The site on this bacterial BON domain-containing protein posed a mixed chemical problem. Tryptophan and leucine side chains, which favor burial, lay among aspartates and glutamates, which are costly to strip of water unless a polar partner takes its place. The binder facing this surface was an antibody Fv.

Target sequence: MANELDRPMVYQIRVEGHLGPKWTDWFGGMTVTLEDDGETLLTGPVVDQAALHGLLRKVRDLGMPLISAVRVNPPRRTPPTPKSKLREEKER

Starting heavy and light chains: VH: QVQLVQSGAEVKKPGASVKVSCKAFGYTFTRFYIHWVRQAPGQGLEWVGWINPLRGITRYAQKFQGRVTMTRDTSISTAYMELSRLRSDDTAVYYCARDDPDPDPGSLVYWGQGTMVTVSS VL: DIQMTQSPSSVSASVGDRVTIACQASQSVLSLLNWYQQRPGKAPQLLIYKASNLQSGVPSRFSGSGSGTDFTLTINSLQPEDFATYYCQQYLRGYSTFGGGTKLEIK

Modelled complex:
């Protein structure tokens, strides 16, 4: 089923350096995880692009280099099968 | 226990360079930034910069840009600060310090004993 | 660079007094400001982080307040061991600046 599009978009924001889990409030409730290599992973739902930019601005304010910001969804198990006849019938 | 041990006092002439070392004990060296802070005799604290030992990324106060280089050797858990083209007003105690990012990445909790660098003609 | 102006540069007070030390930033540093105590011949020690949070092991007579550009360290019921110089430190955007210091002397 492809109803993953109806769920909130979860982001993983990775920063260089250690940031303790008590920083959750600074980042609007995102989960703060210290990884073994000294990177910090911020994980949580982000409601829109403005919220994403707000989180990235908070990373900048702390002076910690941004490594990545990626959208993460549960893995989809079923690849779409091409069905050209069905595509021609479907409009909206 | 966390401990930072610095190299010994240095006497230098104007125009020379100095390299101060800071060896870390009691924690995973690459997980925490090392800052350098100096204090001229009878004066206040002055931030020089920091290094992230994992990738060697640095940031320097504008005043020192072009004269300071911070490096590290992760195999011996040691950070270095080199200051070039020394002047008499570079005479100071130089501290290394480690942050404590839980609860705050900007907070300098663990300090080395300081290294006196004297610049005199 | 963000400049930090600390006032007064020195203060003389008696045991039991309430002492207030101010720190002003040349532009907003949000709440990214710390307070340190330095006793003569010693490295600084963190007292207050993130403007108002008491560092572990620091007596509750110390408190911090403020945000933006204006910050205050308060010592209630001054004790003899509080003889020291006090510094503020901003750390916005990965750069840091210390204030000039306030020397606290007990009468």
């Amino acid at each position: 089923m492809a109803n993953e599009l109806d769920r909130p978009m979860v982001y993983q924001i990775r920063v260089e350096g250690h940031l303790g889990p008590k920083w959750t409030d600074w980042f609007g409730g995102m989960t703060v995880t210290l990884e073994d290599d000294g990177e910090t992973l911020l994980t949580g739902p982000v409601v829109d692009q403005a919220a994403l930019h707000g989180l990235l601005r908070k990373v900048r304010d702390l002076g910690m280099p941004l490594i990545s910001a990626v959208r993460v969804n549960p893995p989809r198990r079923t690849p779409p099968t091409p069905k050209s006849k069905l595509r021609e019938e479907k409009e909206r | 226990q966390v401990q930072l041990v610095q190299s010994g006092a240095e006497v230098k002439k104007p125009g020379a360079s100095v390299k101060v070392s800071c060896k870390a004990f009691g924690y995973t060296f690459t997980r925490f930034y090392i800052h350098w802070v100096r204090q001229a005799p009878g004066q206040g604290l002055e931030w020089v910069g920091w290094i992230n030992p994992l990738r060697g990324i640095t940031r320097y106060a504008q005043k020192f840009q072009g004269r300071v280089t911070m490096t590290r050797d992760t195999s011996i858990s040691t950070a270095y600060m080199e200051l070039s083209r020394l002047r008499s007003d570079d005479t100071a105690v130089y501290y290394c310090a480690r942050d404590d990012p839980d609860p705050d990445p900007g907070s300098l909790v663990y300090w080395g004993q300081g290294t006196m660098v004297t610049v005199s003609s | 660079d963000i400049q930090m102006t600390q006032s007064p540069s020195s203060v003389s007070a008696s045991v039991g007094d309430r002492v207030t030390i101010a720190c002003q930033a040349s532009q907003s540093v949000l709440s990214l400001l710390n307070w340190y105590q330095q006793r003569p011949g010693k490295a600084p020690q963190l007292l207050i982080y993130k403007a108002s949070n008491l560092q572990s092991g620091v007596p509750s007579r110390f408190s911090g307040s403020g945000s933006g550009t204006d910050f205050t360290l308060t010592i209630n019921s001054l004790q003899p061991e509080d003889f020291a110089t006090y510094y503020c430190q901003q750390y916005l955007r990965g750069y840091s600046t210390f204030g000039g210091g306030t020397k606290l002397e007990i009468k």

Every structure and binding effect described here was computed, not measured. Numbering runs sequentially along each chain rather than by an antibody scheme, and binder residues are marked heavy or light.

## Step 1: light L30N+L92R

In the starting design, light Leu30 in CDR-L1 rested against target Trp26 and Asp61, and light Leu92 in CDR-L3 also touched that aspartate. Replacing both was expected to hurt badly. No reliable pose emerged. Lost nonpolar packing was a plausible cause, though neither mutation could be blamed individually.

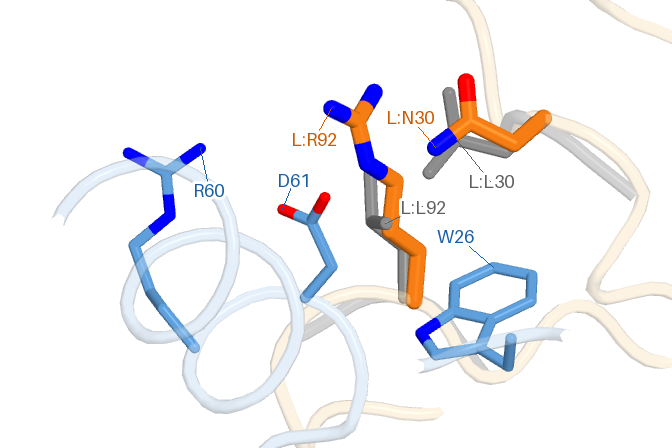
Light L30N+L92R laid onto the earlier pose, with old side chains gray, new ones orange, and target Trp26, Arg60 and Asp61 blue. Dashes in these pictures mark polar contacts in a single prediction; the text goes by what most predictions agree on, which may be fewer bonds.

## Step 2: light L32W

Light Leu32 sat against a hydrophobic cluster of target Trp23, Trp26 and Leu62. Tryptophan here was expected to hurt severely. The variant could not be placed with confidence, perhaps because the bulky indole did not fit a space that accommodated leucine.

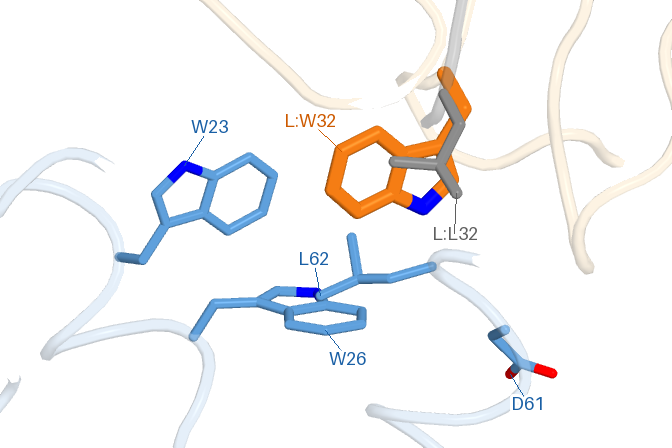
Light L32W beside target Trp23, Trp26, Asp61 and Leu62.

## Step 3: light L92H

This mutation changed only light Leu92, which lay against target Asp61. It was expected to hurt greatly. There was no dependable pose to inspect, but the result suggested that a flat, polar ring was a poor substitute for leucine, even beside an acid.

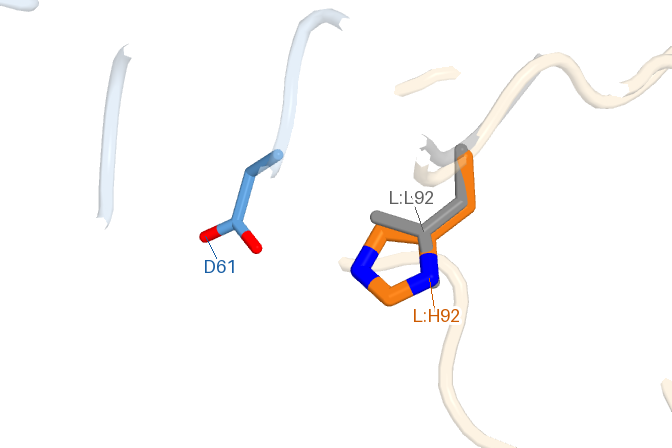
Light L92H laid onto the earlier pose, near target Asp61.

## Step 4: heavy Y33F + light R93H

Heavy Tyr33 hydrogen-bonded to the backbone of target Glu16. Light Arg93 touched the like-charged target Arg60 and held target Asp61 through packing, a salt bridge and a backbone hydrogen bond. Together the mutations were expected to hurt badly, so the start remained the working design. No trustworthy pose was obtained, and losing the hydroxyl, the salt bridge or both could have been responsible.

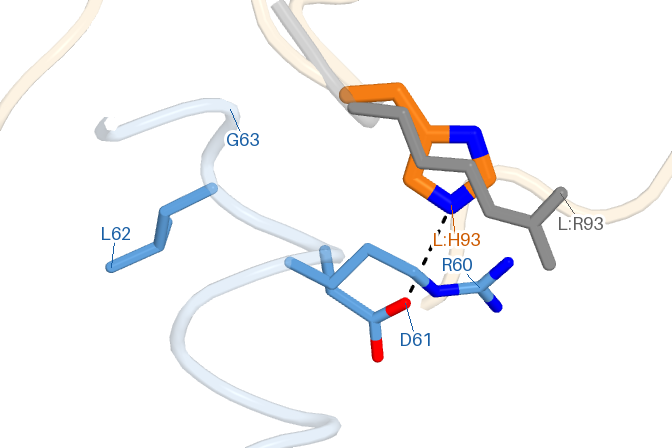
Light R93H with target Arg60, Asp61, Leu62 and Gly63.

## Step 5: heavy P103S

The backbone of heavy Pro103, in CDR-H3, formed a hydrogen bond with target Trp23. Serine was expected to help, and it entered the working design. It only grazed that tryptophan, and heavy Asp102 lost contact with target Gly20. However, heavy Leu54 now met target Glu16, and heavy Ile57 met target Pro65. Relaxing proline's constraint may have let CDR-H2 settle closer.

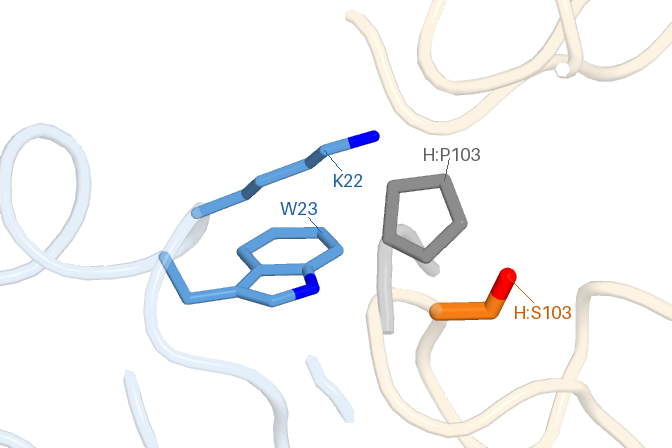
Heavy P103S near target Lys22 and Trp23.

## Step 6: light L30H

Light Leu30, which touched target Trp26 and Asp61, was now replaced alone. Histidine was expected to hurt and was not kept. It hydrogen-bonded to the aspartate but no longer lay against the tryptophan, so the polar contact apparently failed to repay the lost packing.

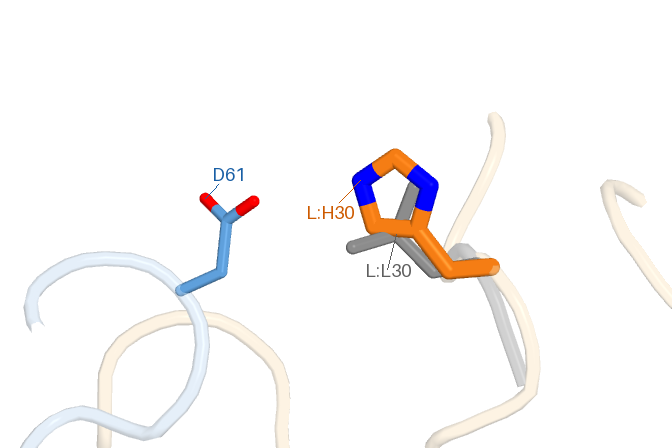
Light L30H beside target Asp61, with the old binder laid onto the new pose.

## Step 7: heavy T30N+R31L

In CDR-H1, heavy Thr30 brushed target Asp37 and Gly38. Heavy Arg31 touched target Asp36 and Gly38 and hydrogen-bonded to the backbones of target His18 and Asp36. The pair was expected to make little difference and was set aside. Heavy Asn30 skimmed target Gly38, while heavy Leu31 leaned on target His18, Asp37 and Gly38. New packing may have offset the lost hydrogen bonds.

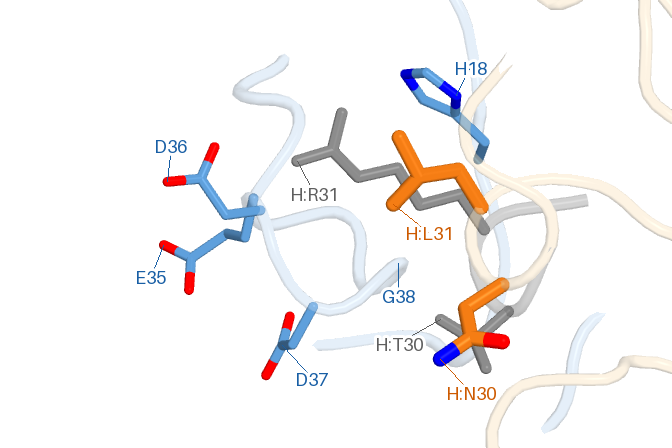
Heavy T30N+R31L with target His18 and Glu35 through Gly38.

## Step 8: heavy R31H

Heavy Arg31 still spanned target His18, Asp36 and Gly38. Histidine in its place was expected to help and was carried forward. It kept both hydrogen bonds and the existing packing while also pressing against target His18, a contact that heavy Phe32 gave up. Unlike leucine, it gained this packing without sacrificing polar contacts, which probably explained its advantage.

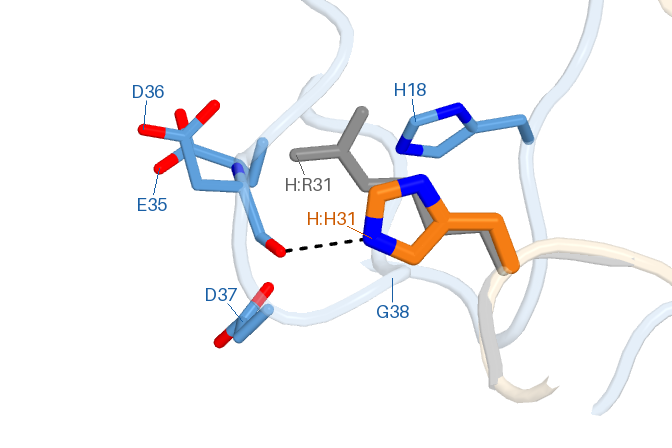
Heavy R31H with target His18 and Glu35 through Gly38.

## Step 9: light L92T

Threonine replaced light Leu92 at its contact with target Asp61. This was expected to hurt sharply, and leucine stayed. The shorter side chain scarcely reached the aspartate. Heavy Tyr33 also lost its packing with target Glu16 and Pro65, as did heavy Trp50 with that proline. Considering the other substitutions here, leucine's shape and nonpolar character seemed to help seat the whole Fv.

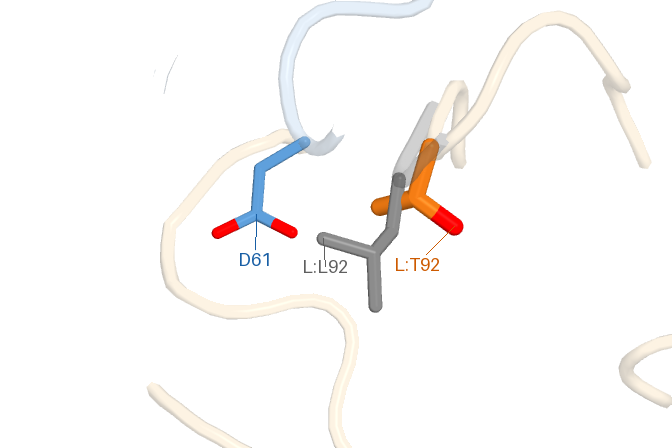
Light L92T beside target Asp61.

## Step 10: heavy N52A

Heavy Asn52, in CDR-H2, hydrogen-bonded to target Glu16. Trimming it to alanine was expected to help, and the variant became the working design. Alanine nestled against the glutamate, heavy Thr30 gained a hydrogen bond to the backbone of target Asp37, and heavy Leu54 reached target Asp37 and Gly38. The smaller residue likely allowed a closer fit worth more than the original bond.

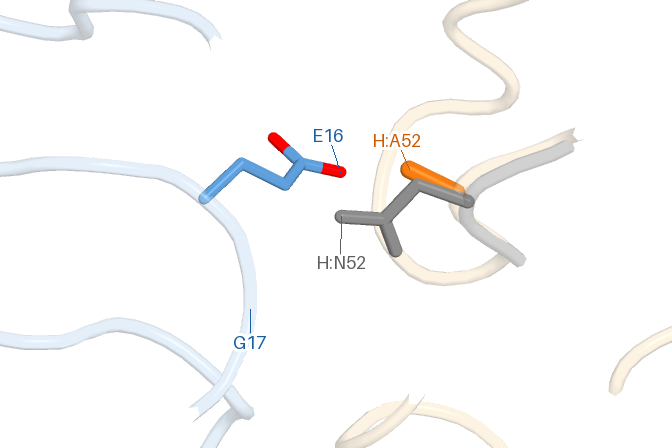
Heavy N52A near target Glu16 and Gly17.

## Step 11: light G94S

Light Gly94 made only glancing contact with target Asp61, Leu62 and Gly63. Serine was expected to hurt and was dropped. It touched target Gly63 and hydrogen-bonded to its backbone, but heavy Pro101 lost packing with target His18 and Leu19, and heavy Pro105 with target Leu62. The local gain may have displaced CDR-H3.

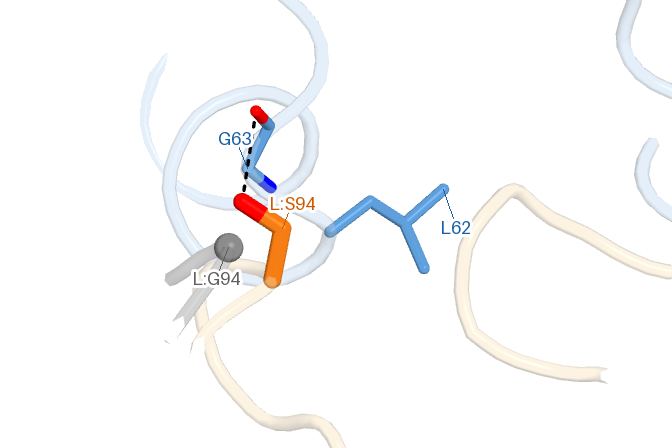
Light G94S with target Leu62 and Gly63.

## Step 12: light Y91K

Light Tyr91 hardly reached target Asp61 and Leu62. Lysine was expected neither to help nor to hurt, so tyrosine remained. The lysine brushed the aspartate without forming a salt bridge. Elsewhere, a new hydrogen bond from the backbone of heavy Ser103 to target Trp23 possibly balanced packing lost by heavy Pro101 and light Leu32.

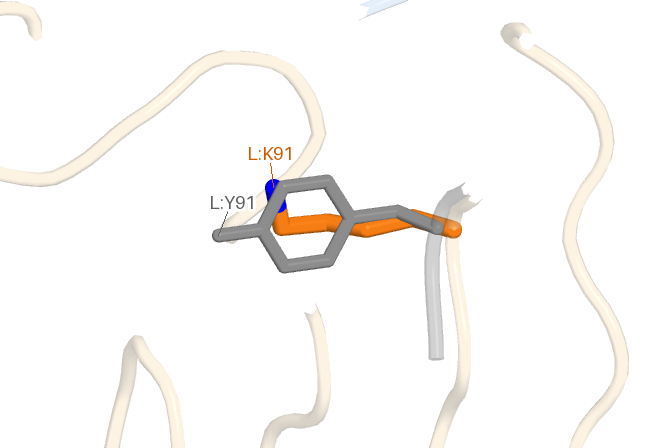
Light Y91K, with no target residue close enough to be drawn.

## Step 13: heavy D99P+D104G

In CDR-H3, heavy Asp99 had no stable target contact, while heavy Asp104 lay against target Trp23. The combination was expected to help, and both mutations were kept. Heavy Pro99 likewise had no steady partner, and heavy Gly104 just grazed target Leu19 and Trp23.

The gains lay elsewhere: heavy Asp102 formed a salt bridge with target Lys22 and heavy Phe32 returned to target His18, although heavy Tyr33, Leu54 and Pro101 each shed some packing. A reshaped loop or less negative charge near an acidic surface could have explained the result, but neither mutation was tried alone.

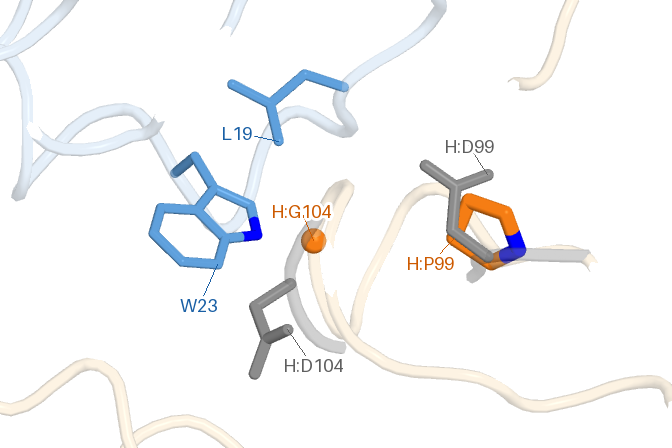
Heavy D99P+D104G with target Leu19 and Trp23.

## Step 14: light G94A

Light Gly94 now lightly touched target Leu62 and Gly63. Alanine was expected to change little and was not adopted. It rested on target Gly63 without the CDR-H3 losses seen with serine, suggesting room for a methyl group but little reward for it.

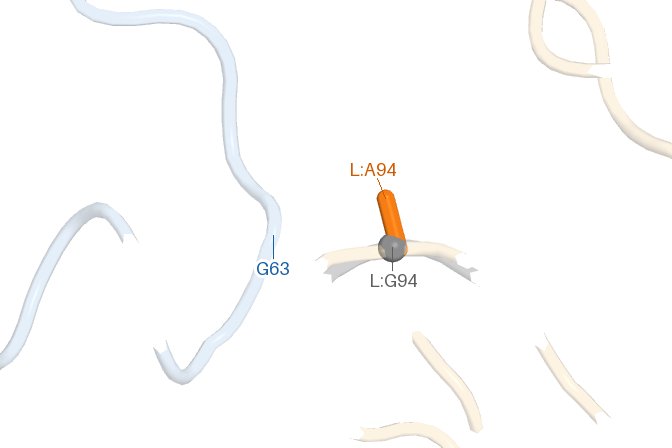
Light G94A near target Gly63, with the old binder laid onto the new pose.

## Step 15: heavy L54I

Heavy Leu54 lay across target Glu16, Asp37 and Glu39. Its isomer was expected to be about neutral, leaving the working design unchanged. Isoleucine contacted target Glu16 and Gly38 and made a backbone hydrogen bond to the former. Either branching pattern seemed able to cover this patch.

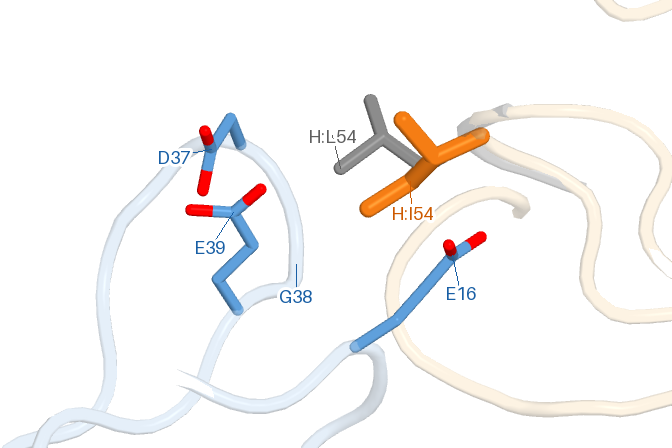
Heavy L54I with target Glu16, Asp37, Gly38 and Glu39.

## Step 16: light R93G

Light Arg93 still touched target Arg60 and shared a backbone hydrogen bond with target Asp61, though its earlier salt bridge was gone. Removing the side chain was expected to have little effect, and arginine was retained. Glycine preserved the backbone bond, and light Leu32 gained contact with target Asp61. Relief of charge repulsion may have compensated for the lost packing.

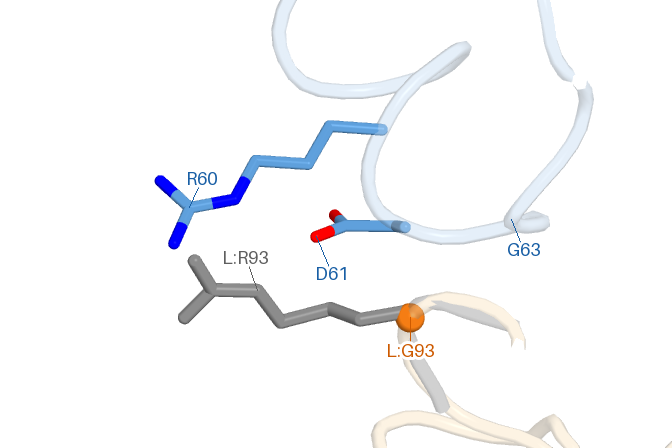
Light R93G near target Arg60, Asp61 and Gly63, with the old binder laid onto the new pose.

## Step 17: light Y91S

Light Tyr91 sat at the fringe of target Trp23, Asp61 and Leu62. No real change was expected from serine, which was not taken up. It faintly contacted the latter two, while the backbone of heavy Leu54 gained a hydrogen bond to target Glu16. As with lysine, the ring appeared dispensable.

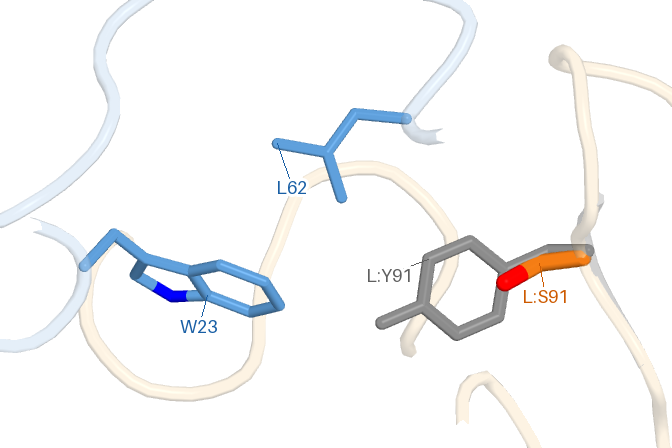
Light Y91S with target Trp23 and Leu62.

## The resulting design and the target's preferences

The best design carried heavy R31H+N52A+D99P+P103S+D104G with an unchanged light chain. It was predicted to bind far better than the start, through a confidently modelled interface.

Final sequences: VH: QVQLVQSGAEVKKPGASVKVSCKAFGYTFTHFYIHWVRQAPGQGLEWVGWIAPLRGITRYAQKFQGRVTMTRDTSISTAYMELSRLRSDDTAVYYCARPDPDSGPGSLVYWGQGTMVTVSS VL: DIQMTQSPSSVSASVGDRVTIACQASQSVLSLLNWYQQRPGKAPQLLIYKASNLQSGVPSRFSGSGSGTDFTLTINSLQPEDFATYYCQQYLRGYSTFGGGTKLEIK

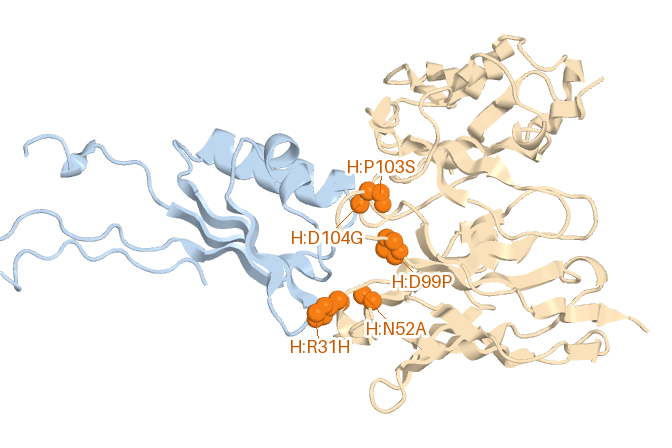
The whole final complex, with the target pale blue, the binder pale orange and side chains that differ from the start as orange spheres.

On the light chain, the predictions favored leucine at position 32, against target Trp23, Trp26 and Leu62, and at positions 30 and 92, beside target Asp61. Light positions 91 and 93 were more forgiving, with glycine able to supply the latter's backbone bond.

On the heavy chain, they favored histidine at 31 to combine packing and hydrogen bonds at target His18 and Asp36. Around target Glu16, they favored a small alanine at heavy 52 and accepted leucine or isoleucine at heavy 54. Heavy Tyr33 bonded to that glutamate's backbone and heavy Arg55 formed salt bridges with target Glu16 and Glu39, though neither contribution was isolated. The preferred CDR-H3 had heavy Ser103 and the heavy Pro99 and Gly104 pair, with heavy Pro101 bonding to the backbone of target Gly20 and heavy Asp102 meeting target Lys22.

The predictions argued against tryptophan's bulk at light 32, polar replacements at light 30 and 92, and serine at light 94. Overall, they favored a close fit across both chains over a new hydrogen bond bought at the cost of packing.